Client: My target is a DUF7673 domain-containing protein from Pseudomonadota, and my starting design is an antibody Fv.

Target: MNTAALIQLWNVTQIHQGTSGARAAAGVLLGLYNGSRFPFDLTDLRVLDDSNLEAAMEVMRCDASRCQMEVHAWLNRLTGRHDFGQRFEHLAHEWRRKGKCKREYLDPLSPAHITIAAAAPDDAGDAA

Starting design: VH: EVQLVQSGAEVKKPGSSVKVSCKASGGSFSTNVFSWVRQAPGQGLEWMGAILSAIDLTNYAQKFQGRVTITADESTSTAYMELSSLRSEDTAVYYCARTSDNSPVLPYWGQGTLVTVSS VL: NFMLTQPHSVSESPGKTVTISCTRSSGDIGDFDVQWYQQRPGSAPTTVIYEDKKRPSGVPDRFSGSIDSSSNSASLTISGLKTEDEADYYCQSGGDLVIWAVFGGGTKLTVL

Co-folded model of the target and the binder:
């Protein structure tokens, strides 16, 4: 998984709430999270700017080629949180997919929205 | 179910290097975070760094930047910590700790490896 | 960067209740999961609380965790104190950077 691209795409959904770009980013993430409950319309990719389209394509490519973990599990592992599954369900509810959401996942979040700082520089340098 | 077995105790001279191993059994190796934590005699726990080998991500505490190298070997399910330019202050028990598959924050601890640095 | 501050020591009698605090210097304590570790002399740390309030299998329910957003702190509460609870206790939380851990300075619990 390209975690910088995943973090970028997630942050778009949290910062730019109510925009068509945030809806498209949420659509991509929800489609990867659970494609049968949250199908994605590929024409929604057209509203992403070049940077966010590149991030979305990279996340989709990595997930399709080698799915080691679900996208919400990656975010949990990277942040040390446990609640990104619930945060994806809230994301689905915000974008009016509530008929597909389980009520037990819609309890209030704290904080309601969260952005993720960029990963620390990887400078492991030479191979061990 | 998860077990972390570390290499045995070592006695080192100042200026040398030490490489401690941590062999994991149970759970997914590459998608779990391996942390290295040390404890000097009579002191608290000190985080040194971590690795998430599935994406080649390492992070080091600033205090150890440039002296510590954390690596992983997926084929043997073993994480390594190498500390160079050893000083007497590096005498400590070195622990590995790993996240669980079911929770990113529930760590499992190795038994610890005593490294003694003496002339 | 942030710090987790714990009292250096606490003491209480068997059968009583003790609370160990863990105060975060910057960022909201509620935004990151808090773990609590017990360490007996000569032993590796063991987890007694993870994800703020959860107990691993085998940890008795007299161990509990809580978060207080107003004081930006976490607490470990041990009720019905036993002499076997005498140990060092460390809190741990995540930092602002991914795959990062910060430990509190530790609290020595004495059961008299």
């Amino acid at each position: 998984m390209n975690t910088a691209a995943l973090i970028q795409l997630w942050n778009v959904t949290q910062i730019h709430q109510g925009t068509s770009g945030a809806r498209a980013a949420a659509g991509v993430l929800l489609g990867l999270y659970n494609g049968s409950r949250f199908p994605f319309d590929l024409t929604d990719l057209r509203v992403l700017d070049d940077s966010n389209l590149e991030a979305a394509m990279e996340v989709m490519r990595c997930d399709a080629s080698r799915c080691q973990m679900e996208v919400h599990a990656w975010l949990n592992r990277l942040t040390g949180r446990h609640d990104f599954g619930q945060r994806f369900e809230h994301l689905a509810h915000e974008w009016r997919r509530k008929g597909k959401c389980k009520r037990e996942y819609l309890d209030p979040l704290s904080p309601a929205h969260i952005t993720i700082a960029a990963a620390a520089p990887d400078d492991a340098g030479d191979a061990a | 179910e998860v077990q972390l077995v570390q290499s045995g105790a070592e006695v080192k001279k100042p200026g040398s290097s030490v490489k401690v191993s941590c062999k994991a059994s149970g759970g997914s190796f590459s998608t779990n975070v391996f942390s290295w934590v040390r404890q000097a005699p009579g002191q608290g726990l000190e985080w040194m760094g971590a690795i998430l080998s599935a994406i080649d991500l390492t992070n080091y505490a600033q205090k150890f930047q440039g002296r510590v190298t954390i690596t992983a070997d997926e084929s043997t399910s073993t994480a390594y910590m190498e500390l160079s330019s050893l000083r007497s202050e590096d005498t400590a028990v070195y622990y590995c700790a790993r996240t669980s598959d079911n929770s990113p924050v529930l760590p499992y601890w190795g038994q610890g490896t005593l490294v003694t640095v003496s002339s | 960067n942030f710090m987790l501050t714990q009292p250096h020591s606490v003491s209480e009698s068997p059968g009583k209740t003790v609370t160990i605090s863990c105060t975060r210097s910057s960022g909201d304590i509620g935004d990151f999961d808090v773990q609590w570790y017990q360490q007996r002399p000569g032993s590796a740390p063991t987890t007694v609380i993870y994800e703020d309030k959860k107990r691993p299998s085998g940890v008795p329910d007299r161990f509990s965790g809580s978060i207080d957003s107003s004081s930006n702190s976490a607490s470990l509460t041990i009720s019905g104190l036993k002499t076997e609870d005498e140990a060092d206790y460390y809190c741990q939380s995540g930092g602002d950077l991914v795959i990062w851990a910060v430990f509190g300075g530790g609290t020595k619990l004495t059961v008299l």

How does it sit?

Consultant: Nothing here has been made or assayed, so every structure and binding effect is a prediction. Numbering is sequential along each chain, and residues without a VH or VL label are the target's.

The heavy chain surrounds Arg77, on a target helix. VH Asn32 and the backbones of VH Thr31 and VH Ser100 hydrogen-bond to it, while VH Ile55 rests against Thr3 and Trp74. The backbones of VL Ile99 and VL Asp31 hydrogen-bond to Leu78 and Arg81 respectively, and VL Asp33 and VL Glu51 meet His82, in the loop after the helix.

Client: The first candidate has VH Thr31→Tyr and VH Ser100→Tyr. Both old residues bond to Arg77, and the threonine also touches Gln68 and Met69. Is this a worse binder than the start?

Consultant: Yes, it is predicted to bind far worse. No reliable pose emerges. Two large rings may crowd Arg77, though either edit could be responsible. The start remains the parent, the best design so far.

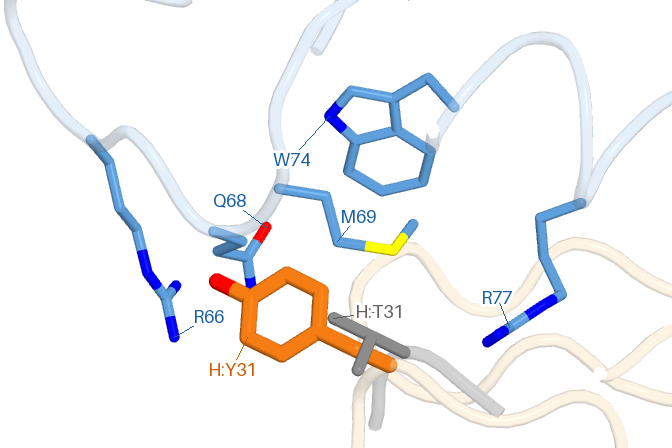
VH Thr31→Tyr overlaid on the parent's pose, with the old side chain gray, the new one orange, and target residues including Gln68, Met69 and Arg77 blue. These views use one predicted model apiece and draw its polar contacts as dashes; the text goes by what most predictions agree on, which may be fewer bonds.

Client: Could you check whether VH Asp56→Glu with VL Val98→Pro gives the target a stronger partner? The aspartate has no stable contact, and the valine lies against Leu78 and Ala119.

Consultant: No, a far weaker one is predicted, and its placement is uncertain. Proline restricts the backbone and lacks an amide hydrogen, so it may distort CDR-L3.

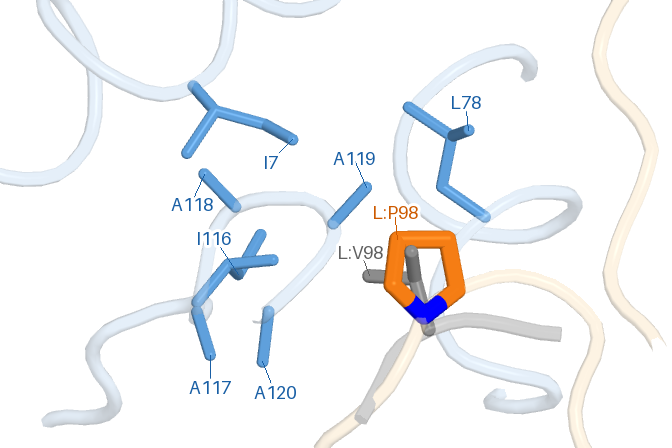
VL Val98→Pro, with target residues including Leu78, Ala117 and Ala119.

Client: VL Leu97 only grazes Ala120. Does VL Leu97→Val strengthen or weaken the complex?

Consultant: It strengthens the modelled complex, and this becomes the parent. The valine meets Pro121 and the pose shifts. VL Asp96 gains a salt bridge to Arg81 and contact with Ile114, and VL Val98 forms a backbone hydrogen bond with Ala117, although VH Pro104 leaves Asn76. The shorter, beta-branched side chain probably lets CDR-L3 settle along the target's loop.

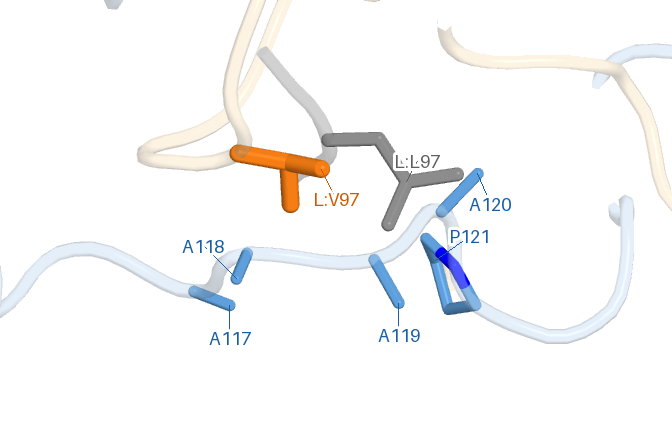
VL Leu97→Val, with target residues Ala117 through Pro121.

Client: Real talk, is VH Pro104→Arg with VL Asp96→Trp bad news for binding? The proline now touches Gly80, and the aspartate holds Arg81, Ile114 and the Ala117 backbone.

Consultant: Yes, predicted binding suffers badly, with no dependable pose. Tryptophan cannot form the salt bridge, and an added arginine may be unwelcome near Arg77 and Arg81.

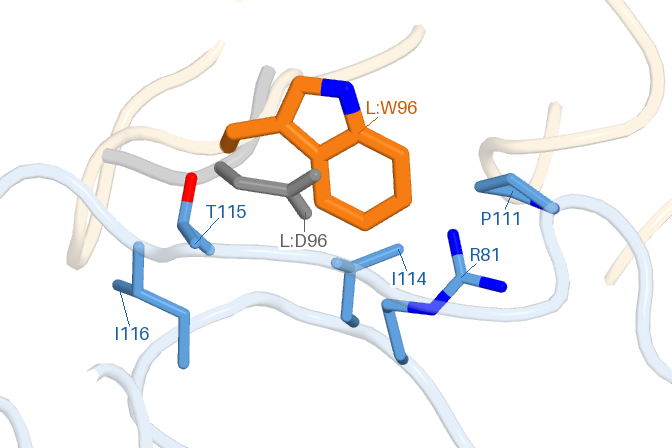
VL Asp96→Trp, with target residues including Arg81 and Ile114.

Client: VH Thr99 brushes Arg77, and VL Asp96 pairs with Arg81. Briefly: VH Thr99→Asp plus VL Asp96→Met, and binding?

Consultant: They greatly impair it in the prediction, leaving the pose unresolved. Methionine offers Arg81 no good polar partner, and the new aspartate might cost more to bury than it earns from Arg77.

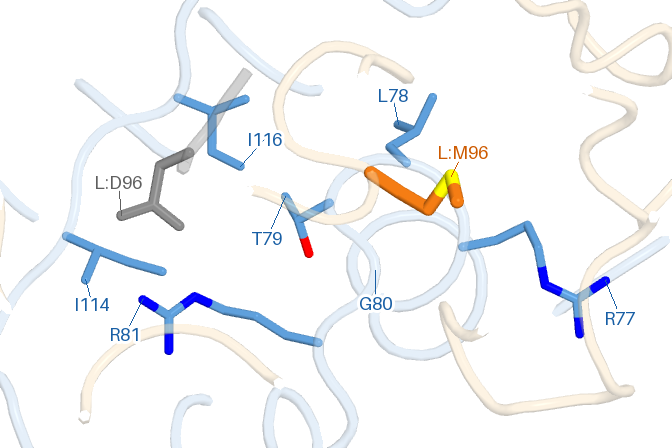
VL Asp96→Met overlaid on the parent's pose, with target residues including Arg81 and Ile114.

Client: What are VH Thr31→Gln and VH Val105→Tyr likely to do to binding? The threonine contacts Met69 and Arg77, the valine Gly80.

Consultant: Likely diminish it, by the prediction. Glutamine keeps the backbone bond to Arg77 but loses Met69, and tyrosine finds no lasting contact. Compact side chains seem to fit these spots better.

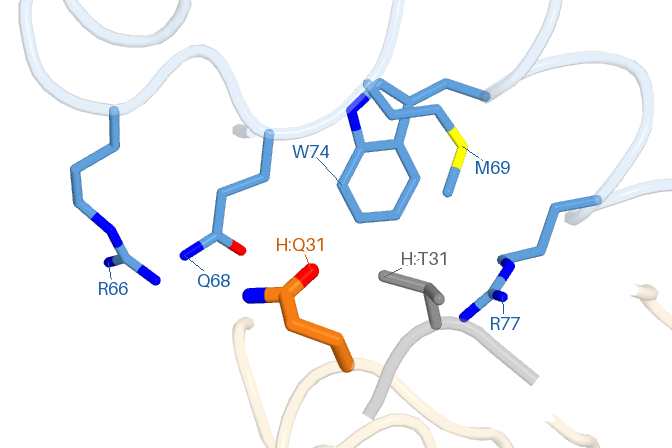
VH Thr31→Gln, with target residues including Met69 and Arg77.

Client: VL Val97 and VL Trp100 both lean on Pro121. Is the binder worse than the parent after VL Val97→Tyr and VL Trp100→Leu?

Consultant: Yes, it is expected to bind far worse. There is no trustworthy pose to explain why, but adding bulk at one position and removing it at the other may reshape CDR-L3.

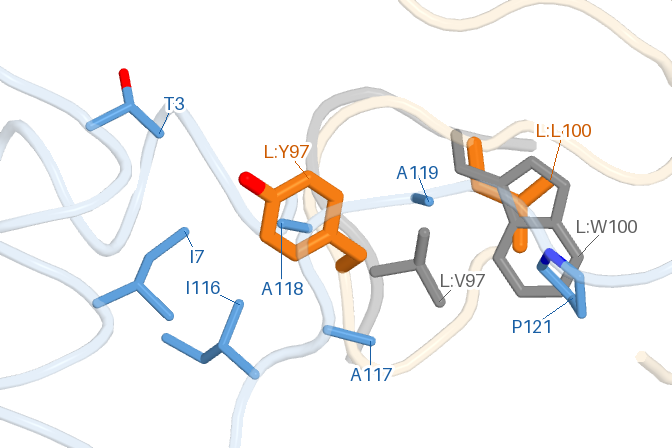
VL Val97→Tyr and VL Trp100→Leu overlaid on the parent's pose, with target residues including Ala119 and Pro121.

Client: Could you check whether VH Thr31→Asp with VL Gly95→Asn makes a stronger partner? The threonine sits against Met69 and bonds to Arg77, while the glycine skims Thr79.

Consultant: No, a much weaker one is predicted, without a settled pose. Aspartate may suit the greasy Met69 poorly, or the loop may need glycine's small size and flexibility.

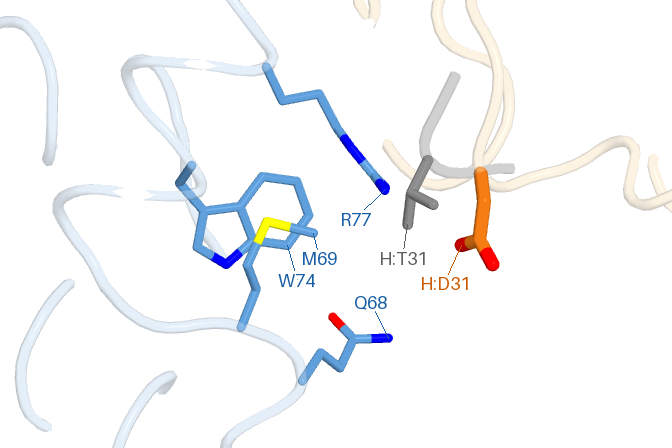
VH Thr31→Asp, with target residues Gln68, Met69, Trp74 and Arg77.

Client: VH Ala54 just reaches Gln68 and Trp74, and VL Ile99 bonds backbone to backbone with Leu78. Do VH Ala54→Val and VL Ile99→Leu strengthen or weaken the complex?

Consultant: They are predicted to strengthen it, and both carry forward. Valine nestles against Gln68 and Trp74, and leucine keeps the backbone bond. Elsewhere, VL Asp31 gains packing with Ser110 and VH Ile55 loses Met1. Fuller nonpolar contact with Trp74 is a plausible reason, though neither edit appears alone.

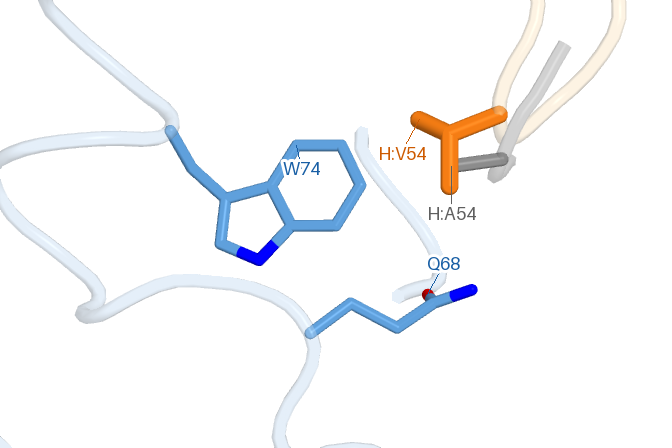
VH Ala54→Val, with target residues Gln68 and Trp74.

Client: Real talk, is VH Asp101→Thr with VL Asp96→Ala bad news? The first aspartate hardly contacts Arg77, and the second bridges to Arg81.

Consultant: Yes, computed binding suffers greatly. Alanine keeps Ile114 and Ala117 but loses the bridge. The threonine's backbone bonds to Arg77, yet VH Asn32 and VH Ser100 stop doing so, and VL Phe32 leaves Arg81. Loosening the hold on both arginines probably explains the drop.

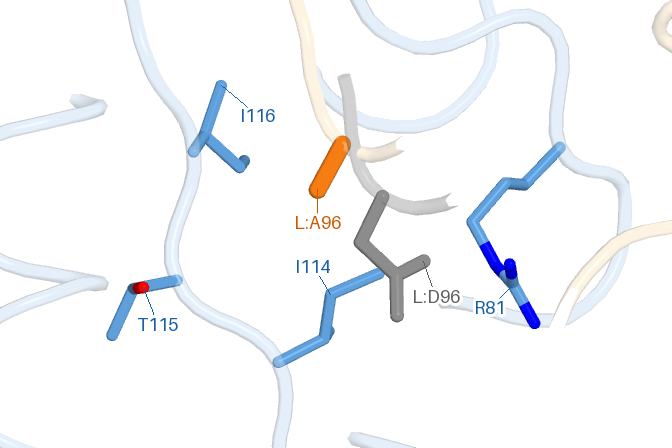
VL Asp96→Ala, with target residues including Arg81 and Ile114.

Client: VH Pro104 rests on Asn76 and His82, and VL Glu51 hydrogen-bonds to His82. Briefly: VH Pro104→Asp plus VL Glu51→Ser, and binding?

Consultant: They sharply impair predicted binding. Neither new residue stays in contact, and the pose shifts. Hydrogen bonds appear elsewhere, but VH Asn32 loses Arg77 and VH Thr31 loses Met69. The original pair may anchor the Fv around His82.

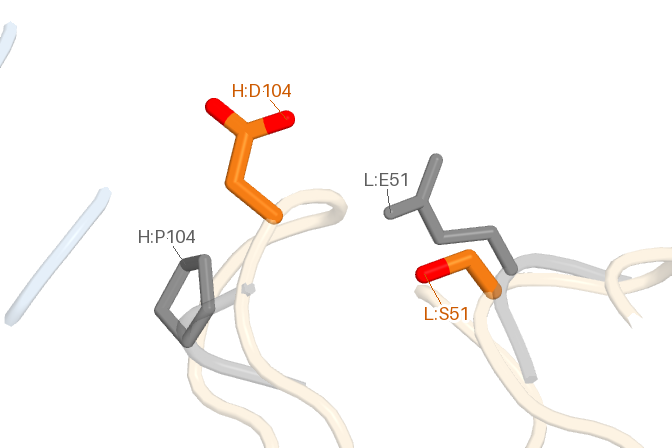
VH Pro104→Asp and VL Glu51→Ser, with the parent overlaid on the candidate's pose.

Client: What are VH Val54→Ala and VL Asp96→Gly likely to do? The valine covers Gln68 and Trp74, and the aspartate engages Arg81, Ile114 and Ala117.

Consultant: Likely diminish binding, as modelled. Alanine retains only Trp74, and glycine only the backbone bond to Ala117. Lost side-chain contacts at either position could account for it.

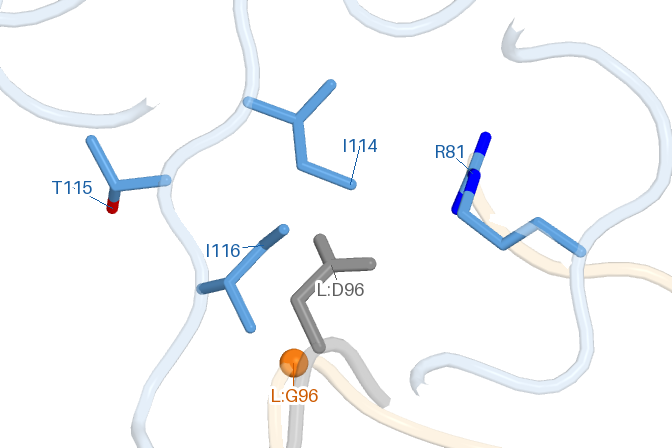
VL Asp96→Gly, with target residues including Arg81 and Ile114.

Client: VH Asn59 grazes Ala119, while VL Asp31 bonds to Arg81 and Ser110 and touches Pro111. Is the binder worse after VH Asn59→Trp and VL Asp31→Leu?

Consultant: Yes, far worse in the prediction, with no clear placement. Leucine's side chain cannot hydrogen-bond to Ser110, and tryptophan may be too large beside Ala119.

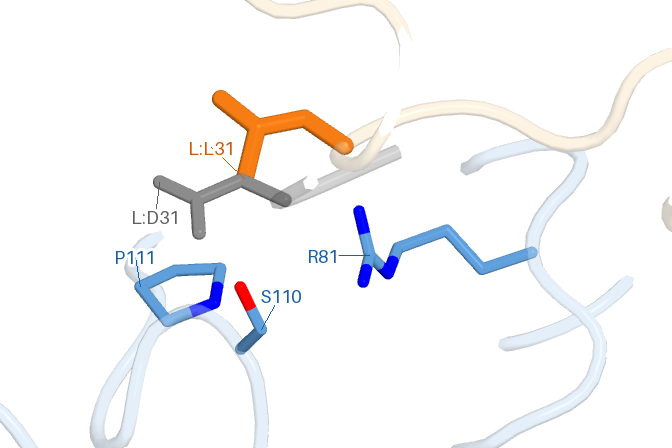
VL Asp31→Leu, with target residues Arg81, Ser110 and Pro111.

Client: Could you check whether VH Asn59→Ser alone, at that light contact with Ala119, gives a stronger partner?

Consultant: No, a weaker one is predicted. Serine makes no persistent contact, but so small a loss does not really explain the result.

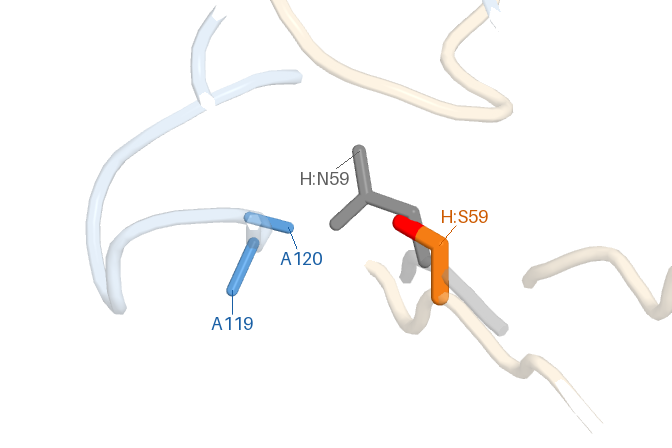
VH Asn59→Ser, with target residues Ala119 and Ala120.

Client: VL Gly30 brushes Ser110, and VL Phe32 lies against Arg81. Do VL Gly30→Leu and VL Phe32→Asp strengthen or weaken the complex?

Consultant: They weaken the modelled complex severely, and no convincing pose remains. An acid near Arg81 sounds attractive, but CDR-L1 may depend on the ring or the glycine for its shape.

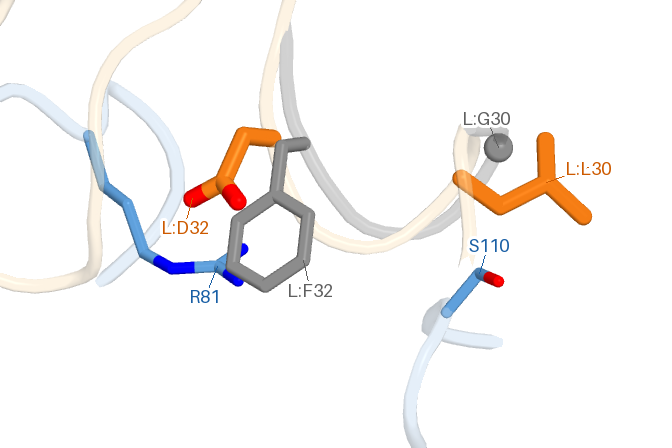
VL Gly30→Leu and VL Phe32→Asp overlaid on the parent's pose, with target residues Arg81 and Ser110.

Client: Real talk, is VL Asp28→Ser with VL Asp96→Asn bad news? The first has no regular target contact, and the second makes that Arg81 salt bridge.

Consultant: No, good news: predicted binding rises, and both edits stay. Asparagine hydrogen-bonds to Arg81 and keeps Ile114 and Ala117, although VL Phe32 loses Arg81. The serine stays clear of the target. Aspartate's shape and polarity may matter more than its charge at VL position 96, but the gain could come from either edit.

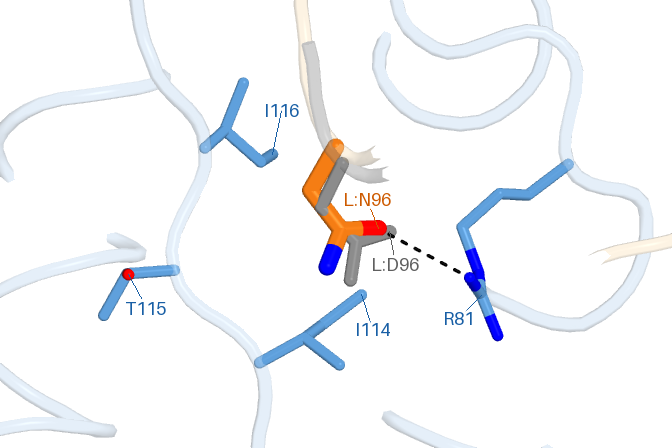
VL Asp96→Asn, with target residues including Arg81 and Ile114.

Client: Which design is best overall?

Consultant: That candidate, which is predicted to bind far better than the start and has a confidently modelled interface. It carries VH Ala54→Val, VL Asp28→Ser, VL Asp96→Asn, VL Leu97→Val and VL Ile99→Leu.

Final design: VH: EVQLVQSGAEVKKPGSSVKVSCKASGGSFSTNVFSWVRQAPGQGLEWMGAILSVIDLTNYAQKFQGRVTITADESTSTAYMELSSLRSEDTAVYYCARTSDNSPVLPYWGQGTLVTVSS VL: NFMLTQPHSVSESPGKTVTISCTRSSGSIGDFDVQWYQQRPGSAPTTVIYEDKKRPSGVPDRFSGSIDSSSNSASLTISGLKTEDEADYYCQSGGNVVLWAVFGGGTKLTVL

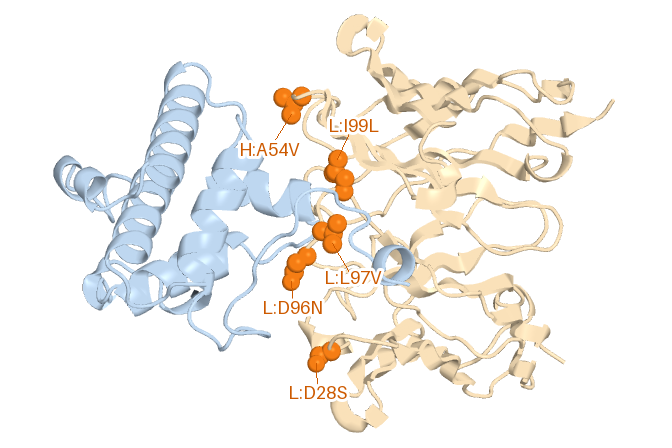
The whole final complex, with the target pale blue, the binder pale orange, and side chains that differ from the start as orange spheres.

Client: So what does this target want from a binder?

Consultant: The predictions favor hydrogen-bond partners for three residues. Arg77 takes VH Asn32, VH Thr99 and the backbones of VH Thr31 and VH Ser100. Arg81 takes the VL Asp31 backbone and a short polar side chain, asparagine or aspartate, at VL position 96. His82 takes VL Asp33 and VL Glu51, with VH Pro104 alongside.

Around those, they favor modest nonpolar side chains: valine at VH position 54 against Trp74, and valine at VL position 97, where the neighboring backbone pairs with Ala117. Only the latter shows its benefit in isolation.

They disfavor shortening VH Asn59 to serine. The other warnings come from paired edits, so they are less certain: avoid new bulky rings near Arg77 or in CDR-L3, proline at VL position 98, charges at VH position 104, larger residues in place of VL Gly30 and VL Gly95, and anything at VL position 96 that cannot hydrogen-bond to Arg81.